The target is the UPF0200 protein ENI53_00170.

Target sequence: MKAIAFTGLPGAGKTEAVNIAKELGIKVVSMGDEVRNETMARGFELNDSNVGRVADEMREKYGKDIWAKKCLKKIKNNEIVVIDGIRNIEEVETFKNAIRNFILIAIHASPSTRYERLMNRRRKDDSTKIEDLKKREKRELAWGIGNVIAMADIIVVNEGSLEEFREKIMEILKN

Starting minibinder sequence: MTAAQQILRWLRELKRQIRNAPNEEDREYWEELFQYYVAVFRALHANSDGDDDDVEEFEDILQ

Predicted complex (target, then binder):
């Protein structure tokens, strides 16, 4: 069993990397999907505020690695799995303890590039504002994503073209 | 431009955002992001022989 995990701030390129894995037919397990499933099970609408609050409440009640544990239940003895949404060191430790060949990849882009990407995705709805994006980032920083960076095995800078980024990710996923 | 040089450029821009923040809430936000990208530079540098000029620039930015 081999697992490749992507981490990074919103707008860094995680969505693109996950989509590339899906295009290659690689199984993807997402902590974000687990949070959304729990949010819906509680009867809440899927918006950033509800999702973030549920994520935090579950961490407080069941431990900082609760979403990693939920993801692990969906991983079989597959040859390659991509794990999406690592935000703290407890999650990394839980995956490393359960998966012998675990590789953590941190994806980075400048704040301005990330904001442009996030604002372009949200322009369909006039309610999206830069302050809402800052709140999302503050929440993720509070989850401990900054400490995860020290555990990364590979760092990928995504400031260039989508094609350059796809080539880097394809190379990593094929290895 | 290397990854280290790119991250140093981002750190300089974040310092400017901190300096120019219109209120304390915005300043704290930019400071949190600055610390995140400080961690990025340190992680990158720990795995390689860094350029002495890059390390000197990093230390200057931290002042």
């Amino acid at each position: 069993m081999k697992a490749i995990a992507f981490t990074g701030l919103p707008g860094a390129g995680k969505t693109e990397a996950v989509n590339i894995a899906k295009e290659l037919g690689i199984k993807v397990v997402s902590m974000g999907d687990e949070v959304r499933n729990e949010t819906m099970a509680r009867g809440f609408e899927l918006n950033d505020s509800n999702v973030g609050r549920v994520a935090d409440e579950m961490r407080e009640k069941y431990g900082k690695d609760i979403w990693a544990k939920k993801c692990l239940k969906k991983i079989k003895n597959n040859e390659i799995v991509v794990i999406d949404g690592i935000r703290n060191i407890e999650e990394v430790e839980t995956f490393k303890n359960a998966i012998r060949n675990f590789i953590l990849i941190a994806i980075h882009a400048s704040p301005s590039t990330r904001y442009e990407r996030l604002m372009n995705r949200r322009r369909k709805d006039d309610s999206t504002k830069i302050e809402d994006l800052k709140k999302r980032e503050k929440r993720e920083l509070a989850w401990g994503i900054g400490n995860v960076i020290a555990m990364a095995d590979i760092i990928v800078v995504n400031e260039g073209s989508l094609e350059e980024f796809r080539e880097k990710i394809m190379e990593i996923l094929k290895n | 431009m290397t990854a280290a040089q790119q991250i140093l450029r981002w750190l300089r821009e974040l310092k400017r955002q901190i300096r120019n923040a219109p209120n304390e809430e915005d300043r704290e936000y930019w400071e949190e992001l600055f610390q995140y990208y400080v961690a990025v530079f340190r992680a990158l540098h720990a795995n390689s022989d860094g350029d002495d000029d890059d390390v000197e620039e990093f230390e200057d930015i931290l002042q």

All structures and effects on binding described here are computed by a model, and none is measured.

## Design 1

Q6Y and W10F change binder helix 1, and Y29F changes helix 2. Gln6 grazes target Val157 and Glu159, while Trp10 rests against both, plus His108, Ala109 and Ser110. Tyr29 hydrogen-bonds to target Tyr115 and Glu137.

The combination is computed to be unfavorable, so the starting design remains the running best. Tyr6 makes firmer contact, but Phe10 loses target His108 and Val157, and Phe29 has neither hydrogen bond. Either loss could contribute.

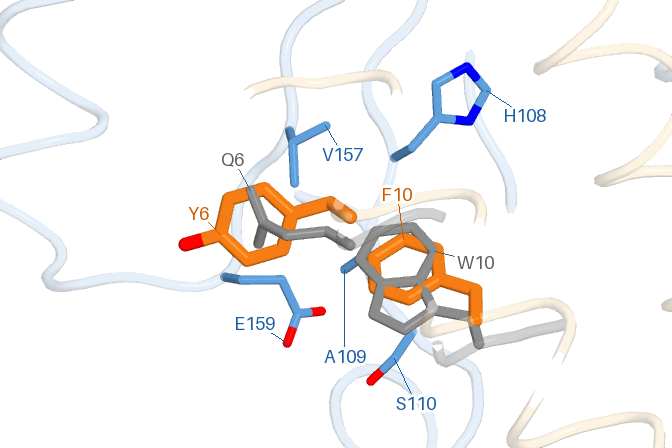
W10F and Q6Y near target His108, Val157 and Glu159, with old side chains in gray, new ones in orange and target residues in blue. Here and below, any dashes link polar atoms that lie close in one sampled model; the text follows the consensus of the predictions, so the two can differ.

## Design 2

W10F and Y29F recur without Q6Y, shrinking the ring beside target His108 and removing the hydroxyl that bonds to target Tyr115 and Glu137.

The computed effect is again unfavorable. Phe10 keeps target Val157 but still misses His108, and the hydrogen bonds of binder position 29 are gone. The setback therefore does not require Q6Y.

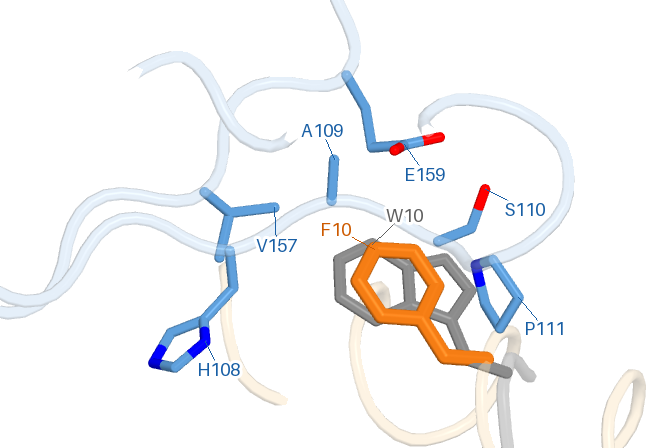
W10F beside target His108 to Pro111, Val157 and Glu159.

## Design 3

A43S and N47K alter binder helix 2, where Ala43 leans on target Ile149 and Asn47 has no lasting contact.

This pair is computed to be favorable and joins the running best. Ser43 hydrogen-bonds to the backbone of target Ile149. Lys47 bonds to the backbone of target Ala152 and lies against Asp153, whose negative charge should suit it. Together these gains seem to outweigh a lost hydrogen bond between binder Tyr36 and target His108.

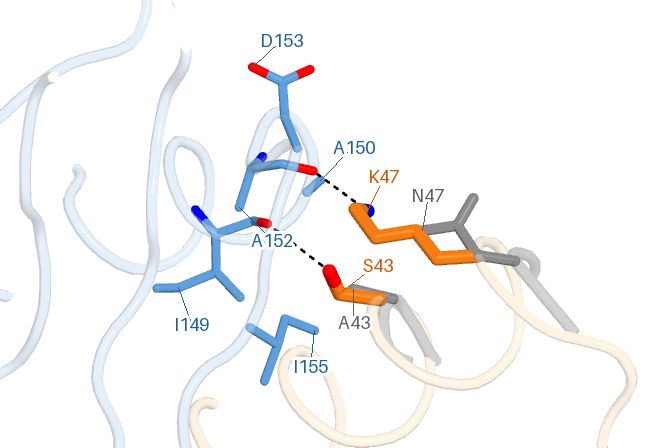
N47K and A43S with target Ile149, Ala152 and Asp153.

## Design 4

Y37D and K47M replace two hydrogen-bonding residues of helix 2. Tyr37 bonds to target Arg114 and the Ala109 backbone while resting on Pro111, and Lys47 bonds to the target Ala152 backbone.

The result is computed to be strongly unfavorable. Asp37 trades all the tyrosine's contacts for a hydrogen bond to target His108. Met47 loses its backbone bond but lies along target Ala152 to Ile155. The short aspartate is the likelier culprit, though it is not tested alone.

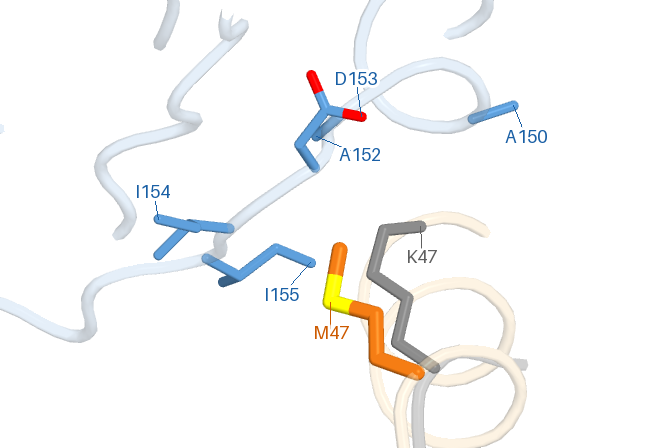
K47M alongside target Ala150 and Ala152 to Ile155.

## Design 5

A3E, Q6Y and W10F all fall in helix 1. Ala3 and Gln6 only brush target Val157, part of the patch that binder Trp10 covers.

Together they are computed to be highly unfavorable. Glu3 and Tyr6 find no steady partner, and Phe10 moves to target Ile154 and Ile155. Binder Tyr37 also loses its bond to target Arg114, suggesting that the disturbance spreads to helix 2.

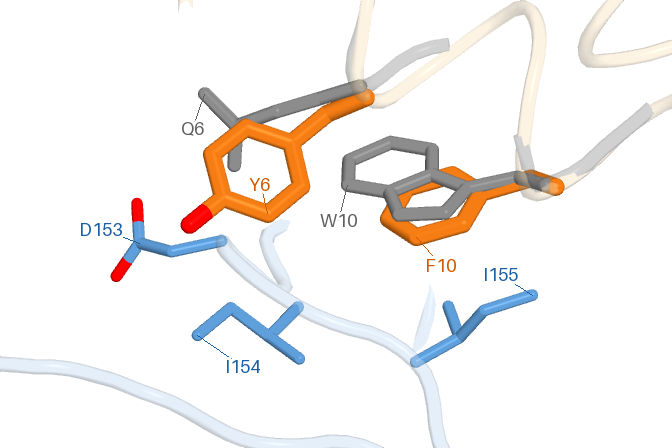
W10F and Q6Y near target Asp153, Ile154 and Ile155, with the earlier binder superimposed.

## Design 6

Helix 2 receives E32Q, Y36F and K47G. Glu32 skims target Lys138 and Leu141, while Tyr36 nestles among target Leu9, His108, Leu141, Ile145, Gly146 and Ile149. Lys47 reaches target Ala152 and Asp153.

The computed outcome is unfavorable. Gln32 settles against target Lys138, but Phe36 loses target Ile145 and Gly47 makes no steady contact. The backbone bond from binder Ser43 also disappears. Glycine may cost helix stability as well as reach.

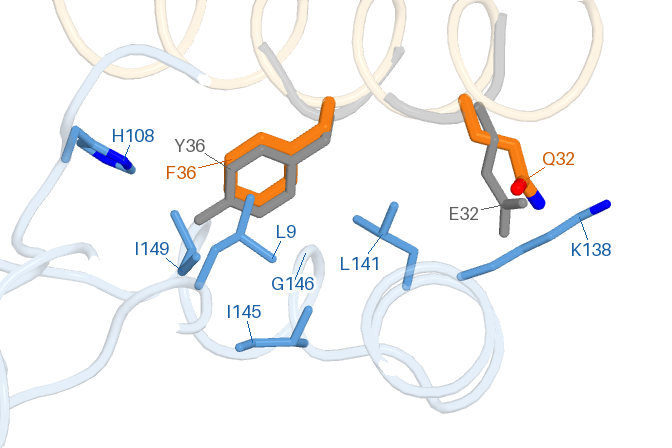
Y36F and E32Q among target Leu9, His108, Lys138, Leu141, Ile145 and Ile149.

## Design 7

Y29F is paired with A39T on helix 2. Tyr29 bonds to target Tyr115 and Glu137 and touches Lys134, while Ala39 hardly reaches target Gly146 and Ile149.

Computed to be favorable, both changes are carried forward. Phe29 lies against target Lys134, Glu137 and Lys138, and Thr39 meets target Ile149 and Ala150. Binder Trp30 and Leu33 gain contact with target Lys134 and Leu141, respectively. Closer packing plausibly repays the hydrogen bonds lost at binder positions 29 and 43, though neither change can take sole credit.

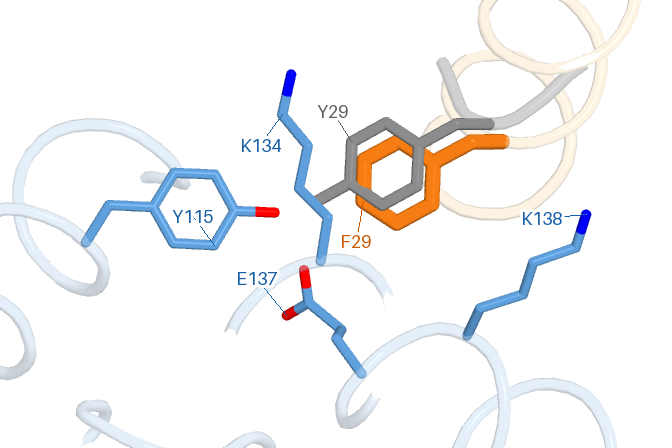
Y29F with target Tyr115, Lys134, Glu137 and Lys138.

## Design 8

Q6Y and W10F are applied to the new running best. Gln6 sits at the edge of target Val157 and Glu159, and Trp10 spans from those residues to target His108.

The pair is computed to be unfavorable. Tyr6 now rests on target Val157 and Glu159, but Phe10 gives up target Val157. Two separate rings apparently do not replace the fused rings of tryptophan.

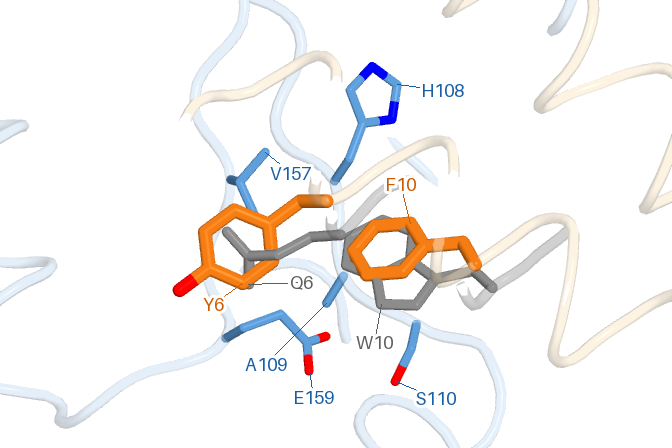
W10F and Q6Y facing target His108 to Ser110, Val157 and Glu159.

## Design 9

W10F comes with S43V. Trp10 covers the patch around target His108, and Ser43 now only grazes target Ile149, Ala150 and Ile155.

An unfavorable effect is computed. Val43 gains hydrophobic contact with target Ala150 and Ile155, while Phe10 loses target His108 and binder Leu33 slips off target Leu141. The smaller ring is the more likely liability.

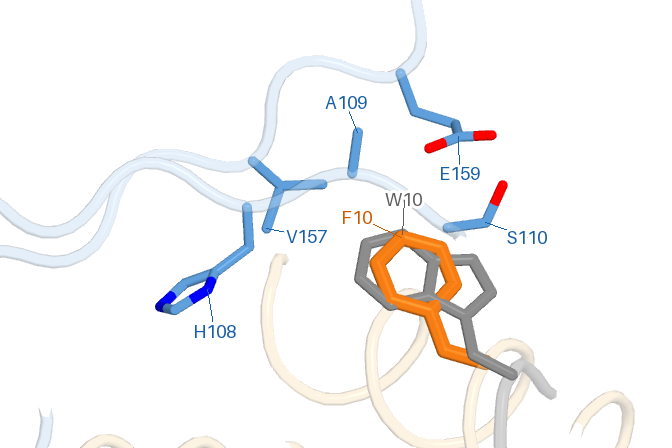
W10F next to target His108, Ala109, Ser110, Val157 and Glu159.

## Design 10

A3E and Q6Y on helix 1 accompany V40A on helix 2. Ala3 and Gln6 lightly touch target Val157, and Val40 presses against target His108.

This set is computed to be unfavorable. The binder docks differently, and none of the new side chains holds a steady contact. The contacts do not reveal which change causes the move.

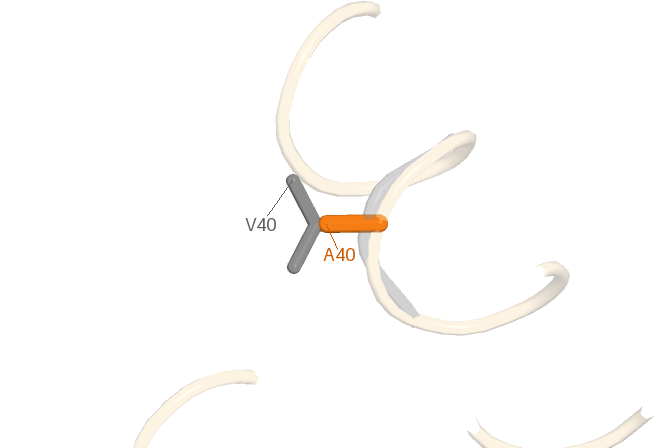
V40A with the earlier binder superimposed and no target residue near enough to draw.

## Design 11

W10F and V40A shrink two binder side chains that meet target His108 from different helices.

The computed effect is strongly unfavorable. The binder shifts, leaving Phe10 on target Ile155 and Ala40 without a stable partner. Trimming both residues may leave too little to locate the helices around target His108.

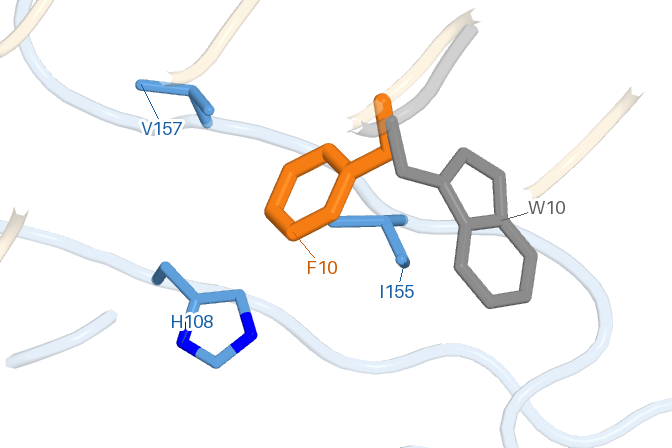
W10F near target His108, Ile155 and Val157, with the earlier binder superimposed.

## Design 12

A3E and S43V change two lightly engaged residues: Ala3 near target Val157, and Ser43 near target Ile149, Ala150 and Ile155.

The design is computed to be roughly neutral, and the running best stands. Glu3 touches target Val157 and forms a salt bridge with Lys168, while Val43 meets target Ala150 and Ile155. Binder Lys47 loses its backbone bond to target Ala152, which may offset these gains.

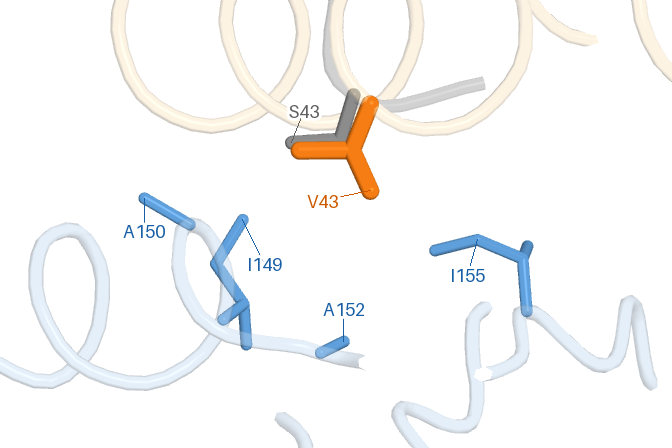
S43V with target Ile149, Ala150, Ala152 and Ile155.

## Design 13

A3E, W10F and V40A are combined. Ala3 brushes target Val157, and both Trp10 and Val40 lean on target His108.

These changes are computed to be very unfavorable. The binder sits differently, with Phe10 on target Ile154 and Ile155 and no lasting contact for Glu3 or Ala40. The resemblance to design 11 suggests that glutamate cannot make up for the double trimming.

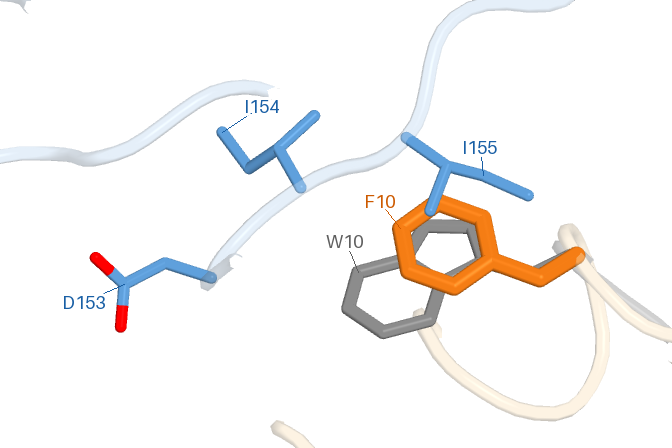
W10F by target Asp153, Ile154 and Ile155, with the earlier binder superimposed.

## Design 14

W10T replaces the ring that spans target His108 to Ser110, Val157 and Glu159. L44M changes a helix 2 residue resting on target Ile155.

A markedly unfavorable result is computed. Met44 keeps its partner, but Thr10 reaches only target Ser110 and Pro111, and binder Tyr36 loses target His108. The missing aromatic surface is the probable cause.

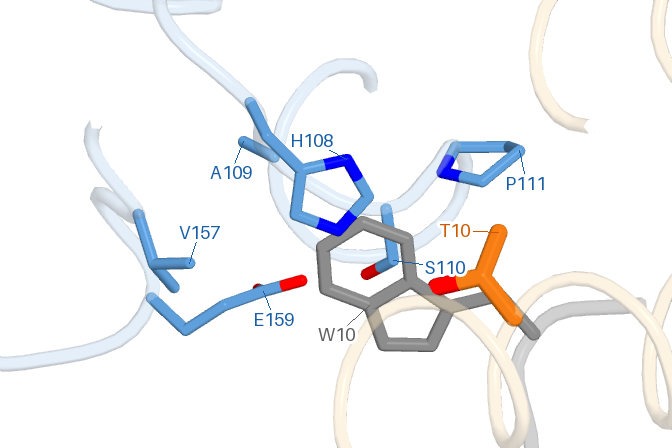
W10T beside target His108 to Pro111, Val157 and Glu159.

## Design 15

The changes are W10Q, E25Y and F29Q. Trp10 occupies the target His108 patch. On helix 2, Glu25 skims target Lys138, and Phe29 lies along target Lys134, Glu137 and Lys138.

The design is computed to be strongly unfavorable. The binder cannot be placed reliably, so no new contacts can be assigned. Swapping two aromatic rings for flexible, polar glutamines probably removes too much packing.

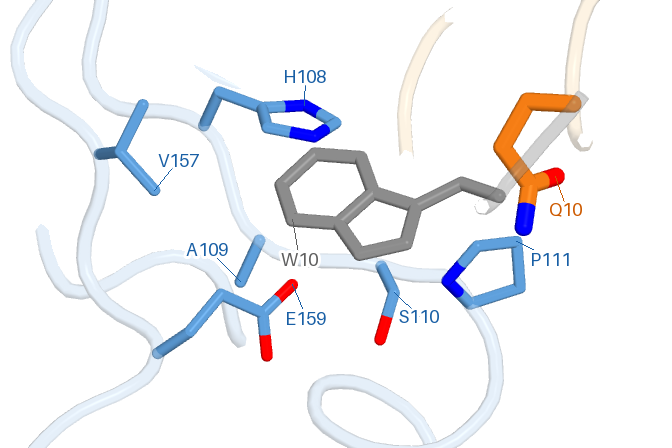
W10Q with target His108 to Pro111, Val157 and Glu159.

## Design 16

V38I and S43V both sit on helix 2. Val38 has no steady target contact, and Ser43 just reaches target Ile149, Ala150 and Ile155.

The computed effect is about neutral, and neither change is kept. Ile38 stays out of the interface, while Val43 again meets target Ala150 and Ile155. That extra contact seems to be worth little here.

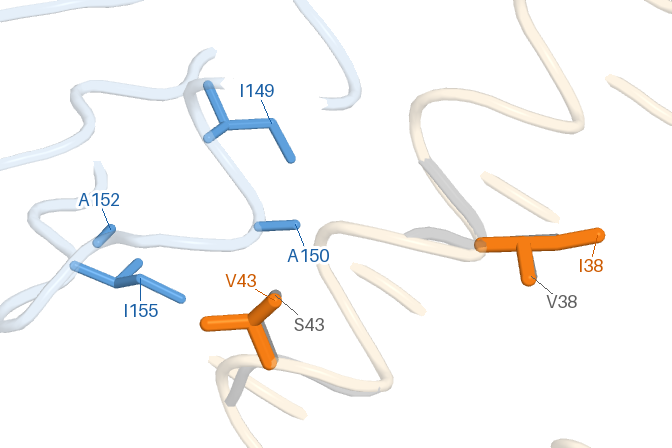
S43V and V38I, shown with target Ile149, Ala150, Ala152 and Ile155.

## Design 17

W10R, F29H and Y36V change three binder aromatics. Trp10 lies by target His108, Phe29 by target Lys134 and Glu137, and Tyr36 in the largely hydrophobic pocket around target Leu141 and Ile145.

This combination is computed to be highly unfavorable, and no dependable binding arrangement emerges. Charged, more polar or smaller replacements likely weaken several anchors at once, though their shares cannot be separated.

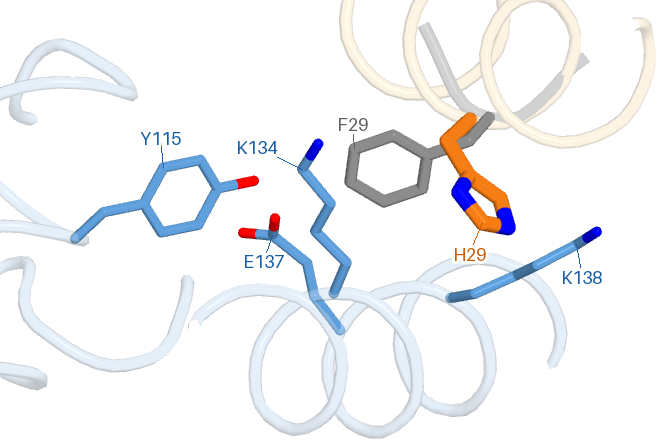
F29H near target Tyr115, Lys134, Glu137 and Lys138, with the variant superimposed on the earlier pose.

## Design 18

A3H enlarges the binder residue that grazes target Val157. V40T puts a hydroxyl in place of a methyl on the residue against target His108.

The outcome is computed to be strongly unfavorable. The binder repositions, with His3 faintly touching target Asp153 and Thr40 lacking steady contact. Burying a hydroxyl at binder position 40 may be costly, but the new histidine could also be responsible.

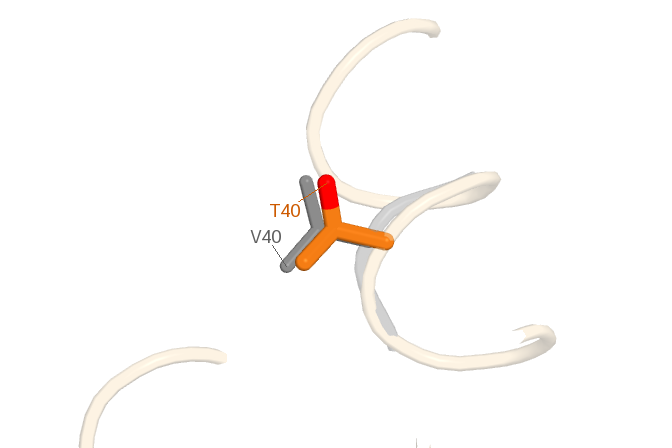
V40T with the earlier binder superimposed and no target residue within drawing range.

## Design 19

E32A, V40A and S43V run along helix 2. Glu32 skims target Lys138 and Leu141, Val40 rests on target His108, and Ser43 grazes target Ile149, Ala150 and Ile155.

The set is computed to be favorable and becomes the running best. Ala40 keeps target His108, Val43 meets target Ala150 and Ile155, and Ala32 stays peripheral. Binder Tyr36 gains a hydrogen bond to the target Leu9 backbone, while binder Lys47 loses its bond to target Ala152. Less bulk at position 40 with more at 43 may seat the helix better, although E32A could also contribute.

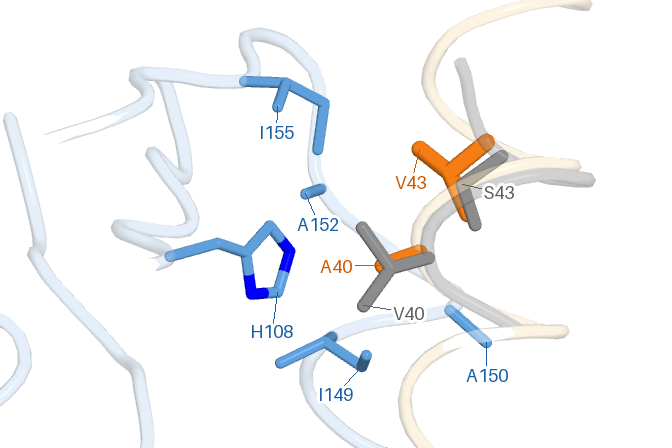
S43V and V40A with target His108, Ile149, Ala150 and Ile155.

## What the target wants

Design 19 is the overall best and is computed to be far more favorable than the start. It carries Y29F, E32A, A39T, V40A, A43V and N47K.

Final sequence: MTAAQQILRWLRELKRQIRNAPNEEDREFWEALFQYYVTAFRVLHAKSDGDDDDVEEFEDILQ

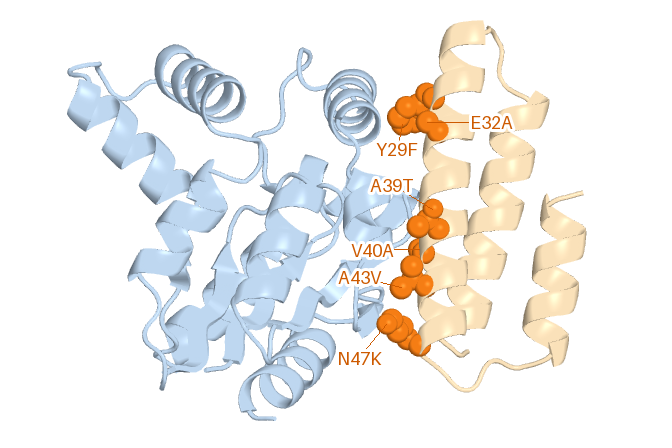
The final complex, with the target in pale blue, the binder in pale orange and side chains that differ from the start as orange spheres.

The predictions favor a binder built around aromatic anchors. Trp10 covers target His108 to Ser110, Val157 and Glu159. Tyr36 fills the pocket lined by target Leu9, Leu141, Ile145 and Ile149, and Tyr37 hydrogen-bonds to target Ala109 and Arg114. Every design replacing one of these fares worse, although always with other changes present. Binder position 29 suits a ring against target Lys134, Glu137 and Lys138, and its hydroxyl appears dispensable.

Farther along helix 2, the predictions favor compact side chains that fit together: Thr39 on target Ile149 and Ala150, Ala40 on target His108, and Val43 and Leu44 on target Ile155. The longer Lys47 reaches target Asp153. Binder position 40 appears to prefer a small nonpolar residue, with alanine favorable only in the company of Ala32 and Val43.

The predictions argue against shrinking Trp10, even to phenylalanine, and against exchanging the aromatic anchors for small or polar residues. More tentatively, they disfavor threonine at binder position 40 and glycine at 47.